Client: My target is coiled-coil-helix-coiled-coil-helix domain-containing protein 7 from Plakobranchidae, possibly just one domain of it.

Target sequence: MADDKQKHRFCDNQHKKSAYEAAMHFKNPCVKEHQMTMQCLDETGYDRAQCDKFYENYRNCKKFWSWITAERKRKGIKPHLPDPDDREAVKQEYIHLMHQT

Starting nanobody: QVQLQESGGGLVQAGGSLTLSCAVSGLTFSLFAMGWFRQAPGKEREFVAAISSSGGNTYYTDSVKGRFTISRDNAKNTVFLQMNSLKPEDTAVYYCAARLDLDFDPDDLELFEFYWGQGTQVTVSS

This is the structural model for those sequences.
């Protein structure tokens, strides 16, 4: 009884925002890295030079997952971009592959 | 609050011209690469043109090269798409998009994910 009432009120507004944020994370494995870069820019008055490490981290994140997505597409593994719950395991798999090269 | 607002769409005859504008607020425009995408009825959204944050690099899909020109005015926080020699197949909703400029790499055009306008309709009649 109490769970249903809490769930109902929780759904009206938070599900809409949560659904949007979940869709963003579903499509982009680097949302946190982007947010960290934007936070640095906000804190430094948009001084890119002071945020170079965050830019590099975000770029590297996007390159890494683009490589993984391309490899999974080549191998016929779906989904090409892993679902969020699978990403840590797939990340560790591909980190090992980079070290073997 | 980041906002991208397209304008300049409309109905035009084949061979005609239109200039699209996109006014950007809520971000430091000079740090962002800008792009134009379009979506025709029943088709997937496709890339049209992109421009680096400084304006020094531009990229176009093959079907618009020589007809469309992307430009930007960083003092006005505005990106433009000059469309000349318009064809019926250019009919679509045109979307403005922004992303952080990561030393602009043309192979990463899919990085336009976070900041999109609502679109402006362009209709080219024969």

How does the nanobody sit?

Consultant: It lies against a mostly helical surface. In its CDR1 loop, T28 meets target Y46, L31 meets target L41, Y46 and R48, and F32 meets target M38. In CDR3, L100, L102, F114 and Y115 rest on the target's helices, while D103 and E113 form salt bridges to target R48 and K62.

Numbering is sequential along each chain, not by an antibody scheme. All structures and outcomes here are computed, not measured.

Client: Binder L31 lies against target L41, Y46 and R48. How does L31G alter recognition?

Consultant: Predicted recognition worsens, and the mutant has no reliable placement. Glycine probably leaves that patch uncovered and loosens CDR1.

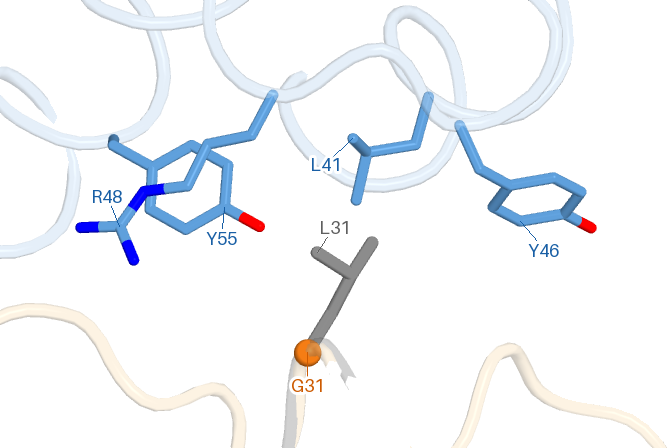
L31G near target L41, Y46 and R48, with the old side chain gray, the new orange and target residues blue. Throughout, dashed lines are the polar contacts of just the one model drawn; the description keeps to bonds found in a majority of the models.

Client: In CDR3, L111 only grazes target K62. Is L111M worth pursuing?

Consultant: Yes, it is predicted to bind better and becomes the running best. Methionine also just brushes K62, so the contacts don't explain the gain.

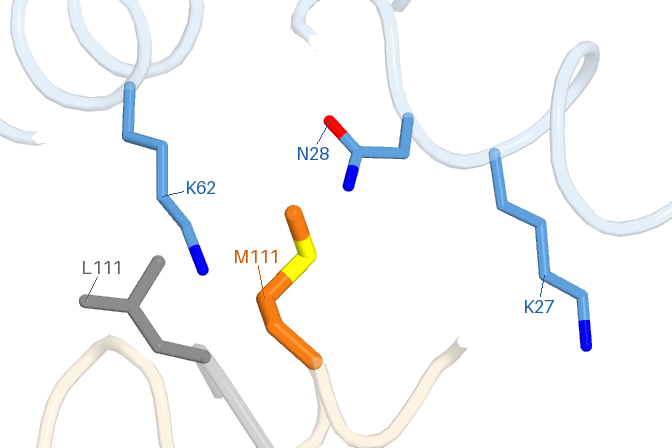
L111M beside target K27, N28 and K62.

Client: F114 rests on target M24, V31 and H34. Would F114Y hurt how the binder sticks?

Consultant: Yes, it's predicted to hurt, and the pose becomes uncertain. The added hydroxyl may be awkward to accommodate on this largely nonpolar patch.

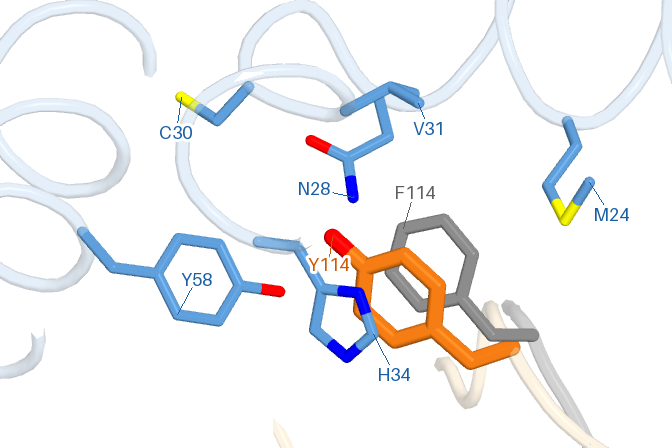
F114Y among target M24, V31 and H34.

Client: L102 now sits against target Y55, Y58 and K62. Does L102G improve complementarity?

Consultant: No, predicted binding is far worse, with no dependable pose. Leucine's nonpolar side chain suits those tyrosine rings, and glycine presumably leaves a gap.

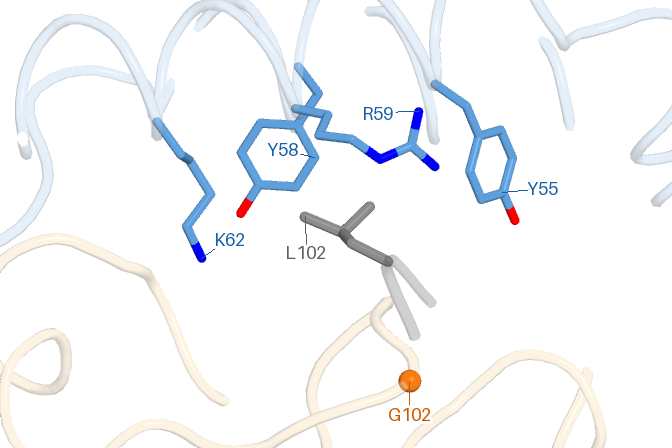
L102G near target Y55, Y58 and K62.

Client: Its neighbour D101 makes only glancing contact with target R48 and Y55. Does D101L reduce the binder's hold?

Consultant: Yes, the predicted hold drops sharply and the placement is unclear. Such light contact doesn't explain that; aspartate may shape CDR3 or complement the target's positive charge.

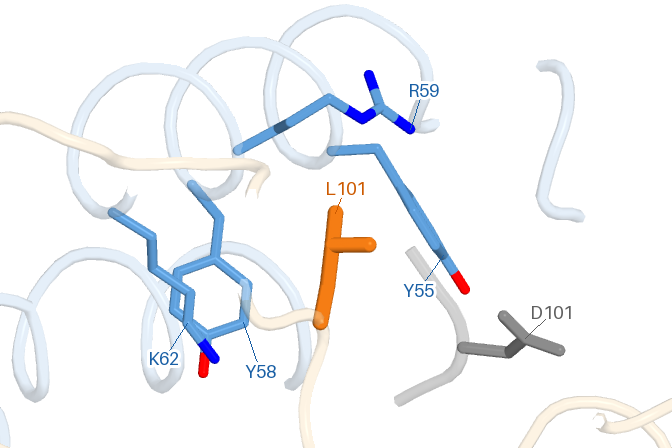
D101L near target Y55, Y58 and R59.

Client: L27, in CDR1, has no consistent contact with the target. What does L27I do to recognition?

Consultant: Predicted recognition is essentially unchanged. Isoleucine makes no lasting contact either, so this conservative mutation probably matters little. The running best remains L111M.

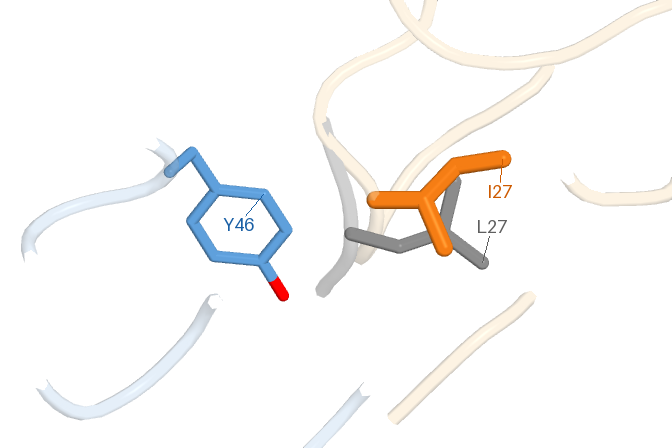
L27I with target Y46.

Client: L100 lies on target H34, T37 and M38. Is the L100V mutant worth pursuing?

Consultant: No, it is predicted to bind worse, without a well-defined pose. Valine is still nonpolar but shorter, so it may not reach across that helix surface.

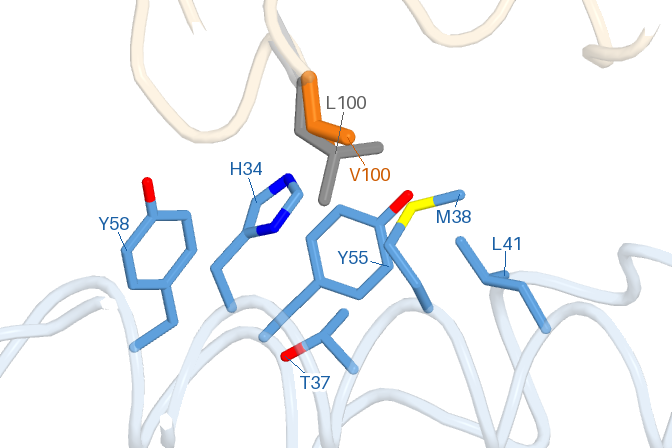
L100V facing target H34, T37 and M38.

Client: T28 leans on target Y46. Would T28I hurt binding?

Consultant: Yes, it's expected to hurt, and the binder's position becomes doubtful. A bulkier, wholly nonpolar branched residue may fit poorly beside this target loop.

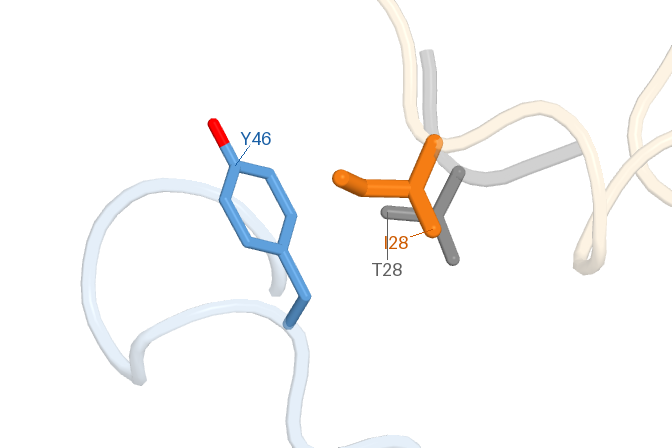
T28I beside target Y46.

Client: Does T28K improve complementarity at that same Y46 contact?

Consultant: Yes, predicted binding improves, making T28K/L111M the running best. K28 keeps the Y46 contact and binder L31 gains one with target R48, although binder D103 loses a salt bridge it had formed with target R59. Lysine's flexible chain may lie along the ring while its charged tip stays in water.

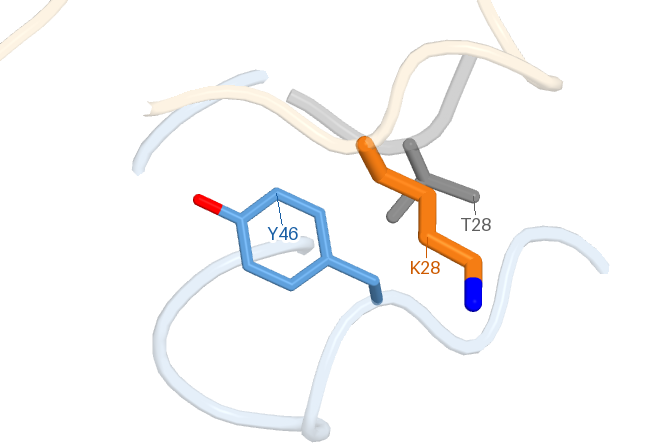
T28K beside target Y46.

Client: In this design, F114 touches target M24, V31 and H34 and has a backbone hydrogen bond to target Y20. Does F114Y reduce the hold here?

Consultant: No, the predicted hold is about the same, and the mutation isn't kept. The pose shifts, leaving Y114 without lasting contact. Binder E113 loses its hydrogen bond to target N28, and binder Y115 leaves target H34. Meanwhile, binder D103 regains target R59, and binder M111 reaches target P29 and K62. Tyrosine again seems unsuited to the patch, but here other contacts may compensate.

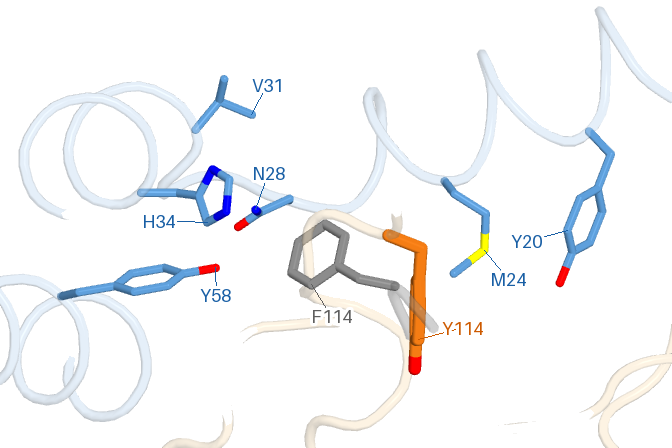
F114Y with target Y20, M24, V31 and H34.

Client: In the running best, L102 rests on target Y55 and Y58. How does L102G alter recognition now?

Consultant: Predicted recognition is again far worse, with no trustworthy placement. Seeing this in both backgrounds suggests that covering those rings anchors the binder.

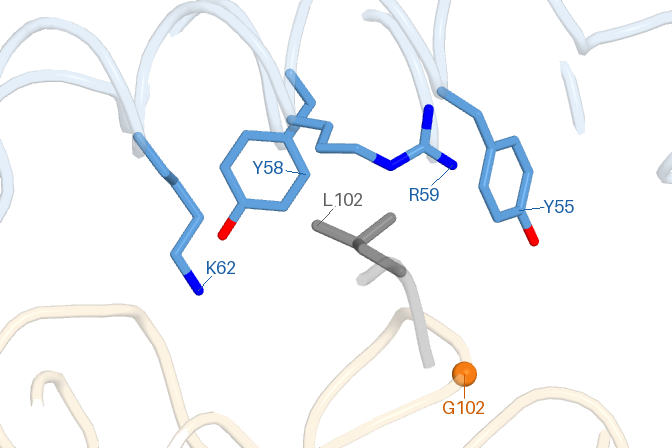
L102G near target Y55 and Y58.

Client: L100 here contacts target T37 and M38. Is L100N worth pursuing?

Consultant: No, it is predicted to bind far worse, and the pose is unresolved. Asparagine is close to leucine in size, but its polar amide is probably costly to bury against methionine.

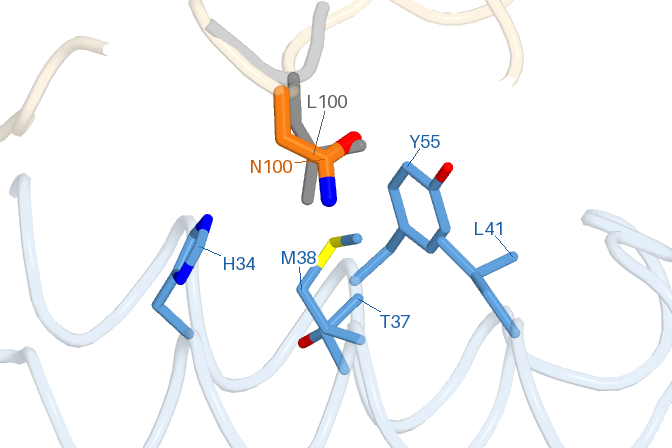
L100N facing target T37 and M38.

Client: D101 still just skims target R48 and Y55. Would D101F hurt?

Consultant: Yes, it's predicted to hurt greatly, leaving no credible pose. As with leucine, a larger nonpolar group replaces the carboxylate, suggesting that aspartate's charge or compactness matters.

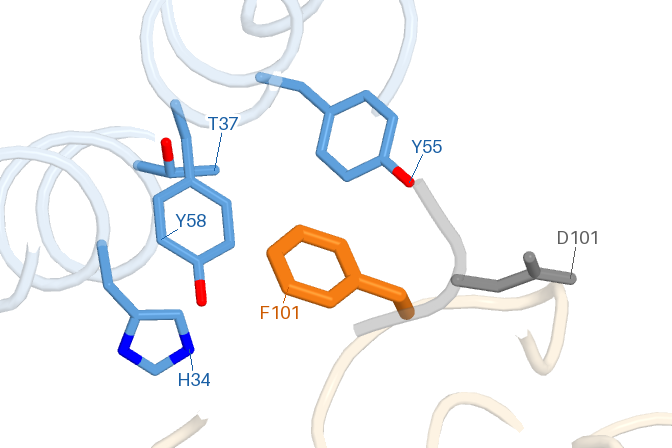
D101F near target H34, Y55 and Y58.

Client: R99, in CDR3, sits close to target K62, and both are positive. Does R99S improve complementarity?

Consultant: Yes, predicted binding improves greatly, and T28K/R99S/L111M is the new running best. Serine makes no persistent contact, but the pose shifts. Binder framework residue R45 meets target Y20, binder L100 adds target H34, and binder L102 adds target R59. Binder F114 leaves target V31 and H34, and binder E113 no longer rests against target N28. Removing arginine's repulsion and bulk probably lets CDR3 settle more favorably.

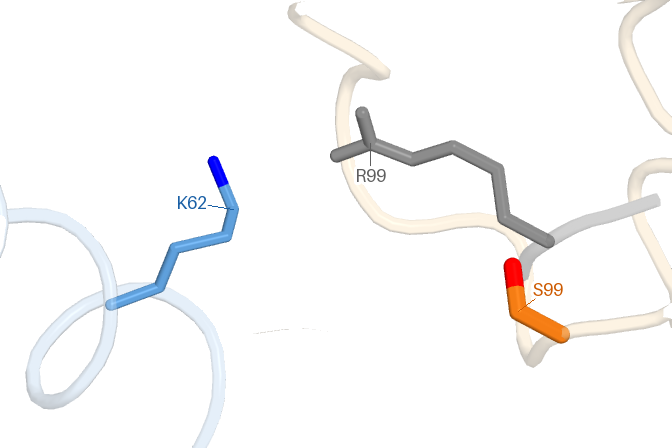
R99S with target K62.

Client: L100 now nestles among target H34, T37, M38 and Y58. Does L100F reduce the hold?

Consultant: Yes, the predicted hold is much weaker, and no clear pose emerges. The ring may be too large. Together with valine and asparagine, this suggests a site selective for both size and nonpolar character.

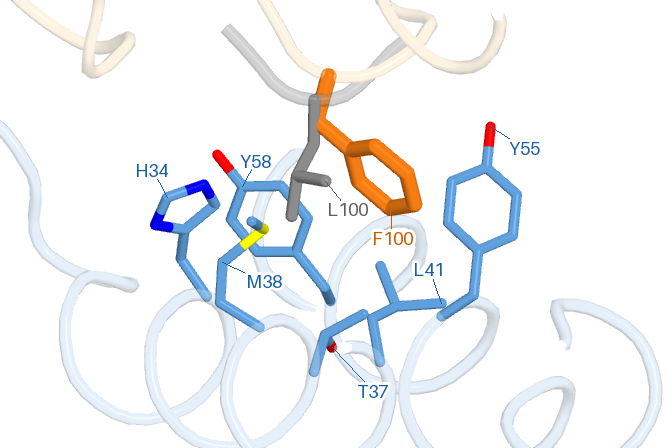
L100F among target H34, T37, M38 and Y58.

Client: M111 now contacts target P29, K62, W65 and S66, with a backbone hydrogen bond to target Y58. How does M111N alter recognition?

Consultant: Predicted recognition worsens greatly, and the placement is unreliable. Short, polar asparagine probably cannot replace methionine's long, pliable chain against proline and tryptophan.

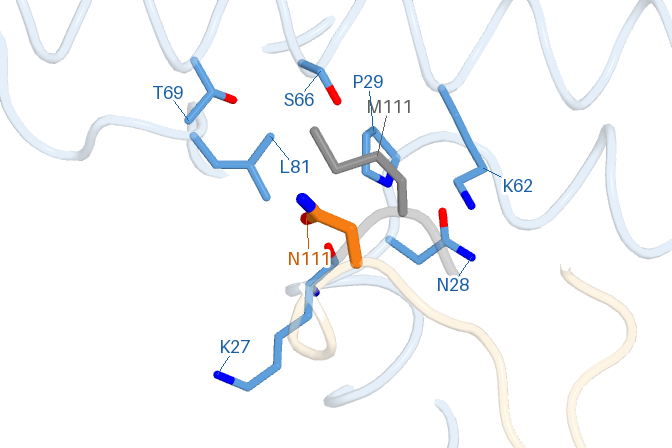
M111N near target P29, K62 and S66.

Client: D103 forms a salt bridge with target R59. Is D103E worth pursuing?

Consultant: Not for binding, which is predicted to stay about the same, so D103 is kept. Glutamate only brushes target R59 and K62. Keeping a negative charge nearby may be enough without a close bridge.

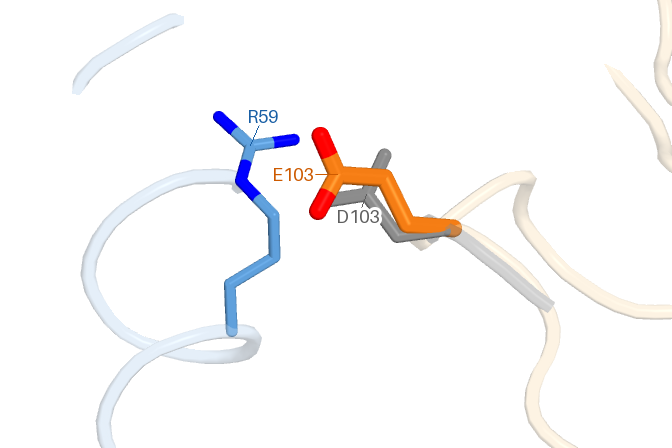
D103E beside target R59.

Client: Would D103H, at that same bridge to R59, hurt binding?

Consultant: Yes, it's predicted to hurt greatly. Histidine touches target R59 but makes no salt bridge. Binder D108 also loses its hydrogen bond to target S66, and binder E113 its contact with target H25. Given glutamate's result, the missing negative charge is the likely cause.

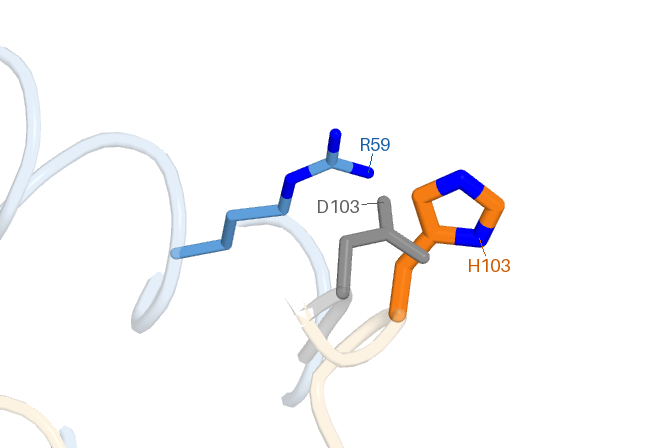
D103H beside target R59.

Client: Which design is best overall?

Consultant: T28K/R99S/L111M, which is predicted to bind far better than the start, though its modelled interface is only moderately certain.

Final sequence: QVQLQESGGGLVQAGGSLTLSCAVSGLKFSLFAMGWFRQAPGKEREFVAAISSSGGNTYYTDSVKGRFTISRDNAKNTVFLQMNSLKPEDTAVYYCAASLDLDFDPDDLEMFEFYWGQGTQVTVSS

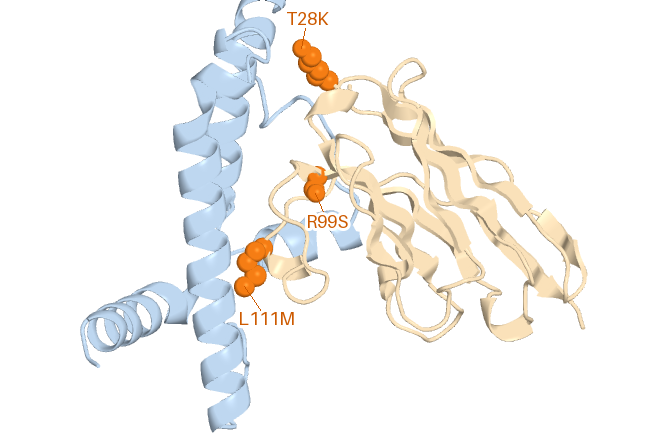
The final complex, with the target pale blue, the binder pale orange and the side chains of T28K, R99S and L111M as orange spheres.

Client: What does this target want from a binder?

Consultant: The predictions favor well-fitted nonpolar side chains in CDR3: L100 against target H34, T37, M38 and Y58, L102 against target Y55, Y58 and R59, and M111 against target P29, K62 and W65. In CDR1, they favor L31 and flexible K28 at target Y46.

They also favor respecting the target's positive patch, with an acid at binder 103 near target R59, aspartate at binder 101, and small, neutral serine rather than arginine at binder 99. The final model adds a salt bridge from binder D108 to target K62 and hydrogen bonds from binder E113 to target H25 and N28, though no mutant tests those positions.

On the binder, the predictions argue against glycine at 31 or 102, isoleucine at 28, shorter, polar or aromatic replacements at 100, bulky nonpolar residues at 101, histidine at 103 and asparagine at 111. Tyrosine at 114 is at best neutral.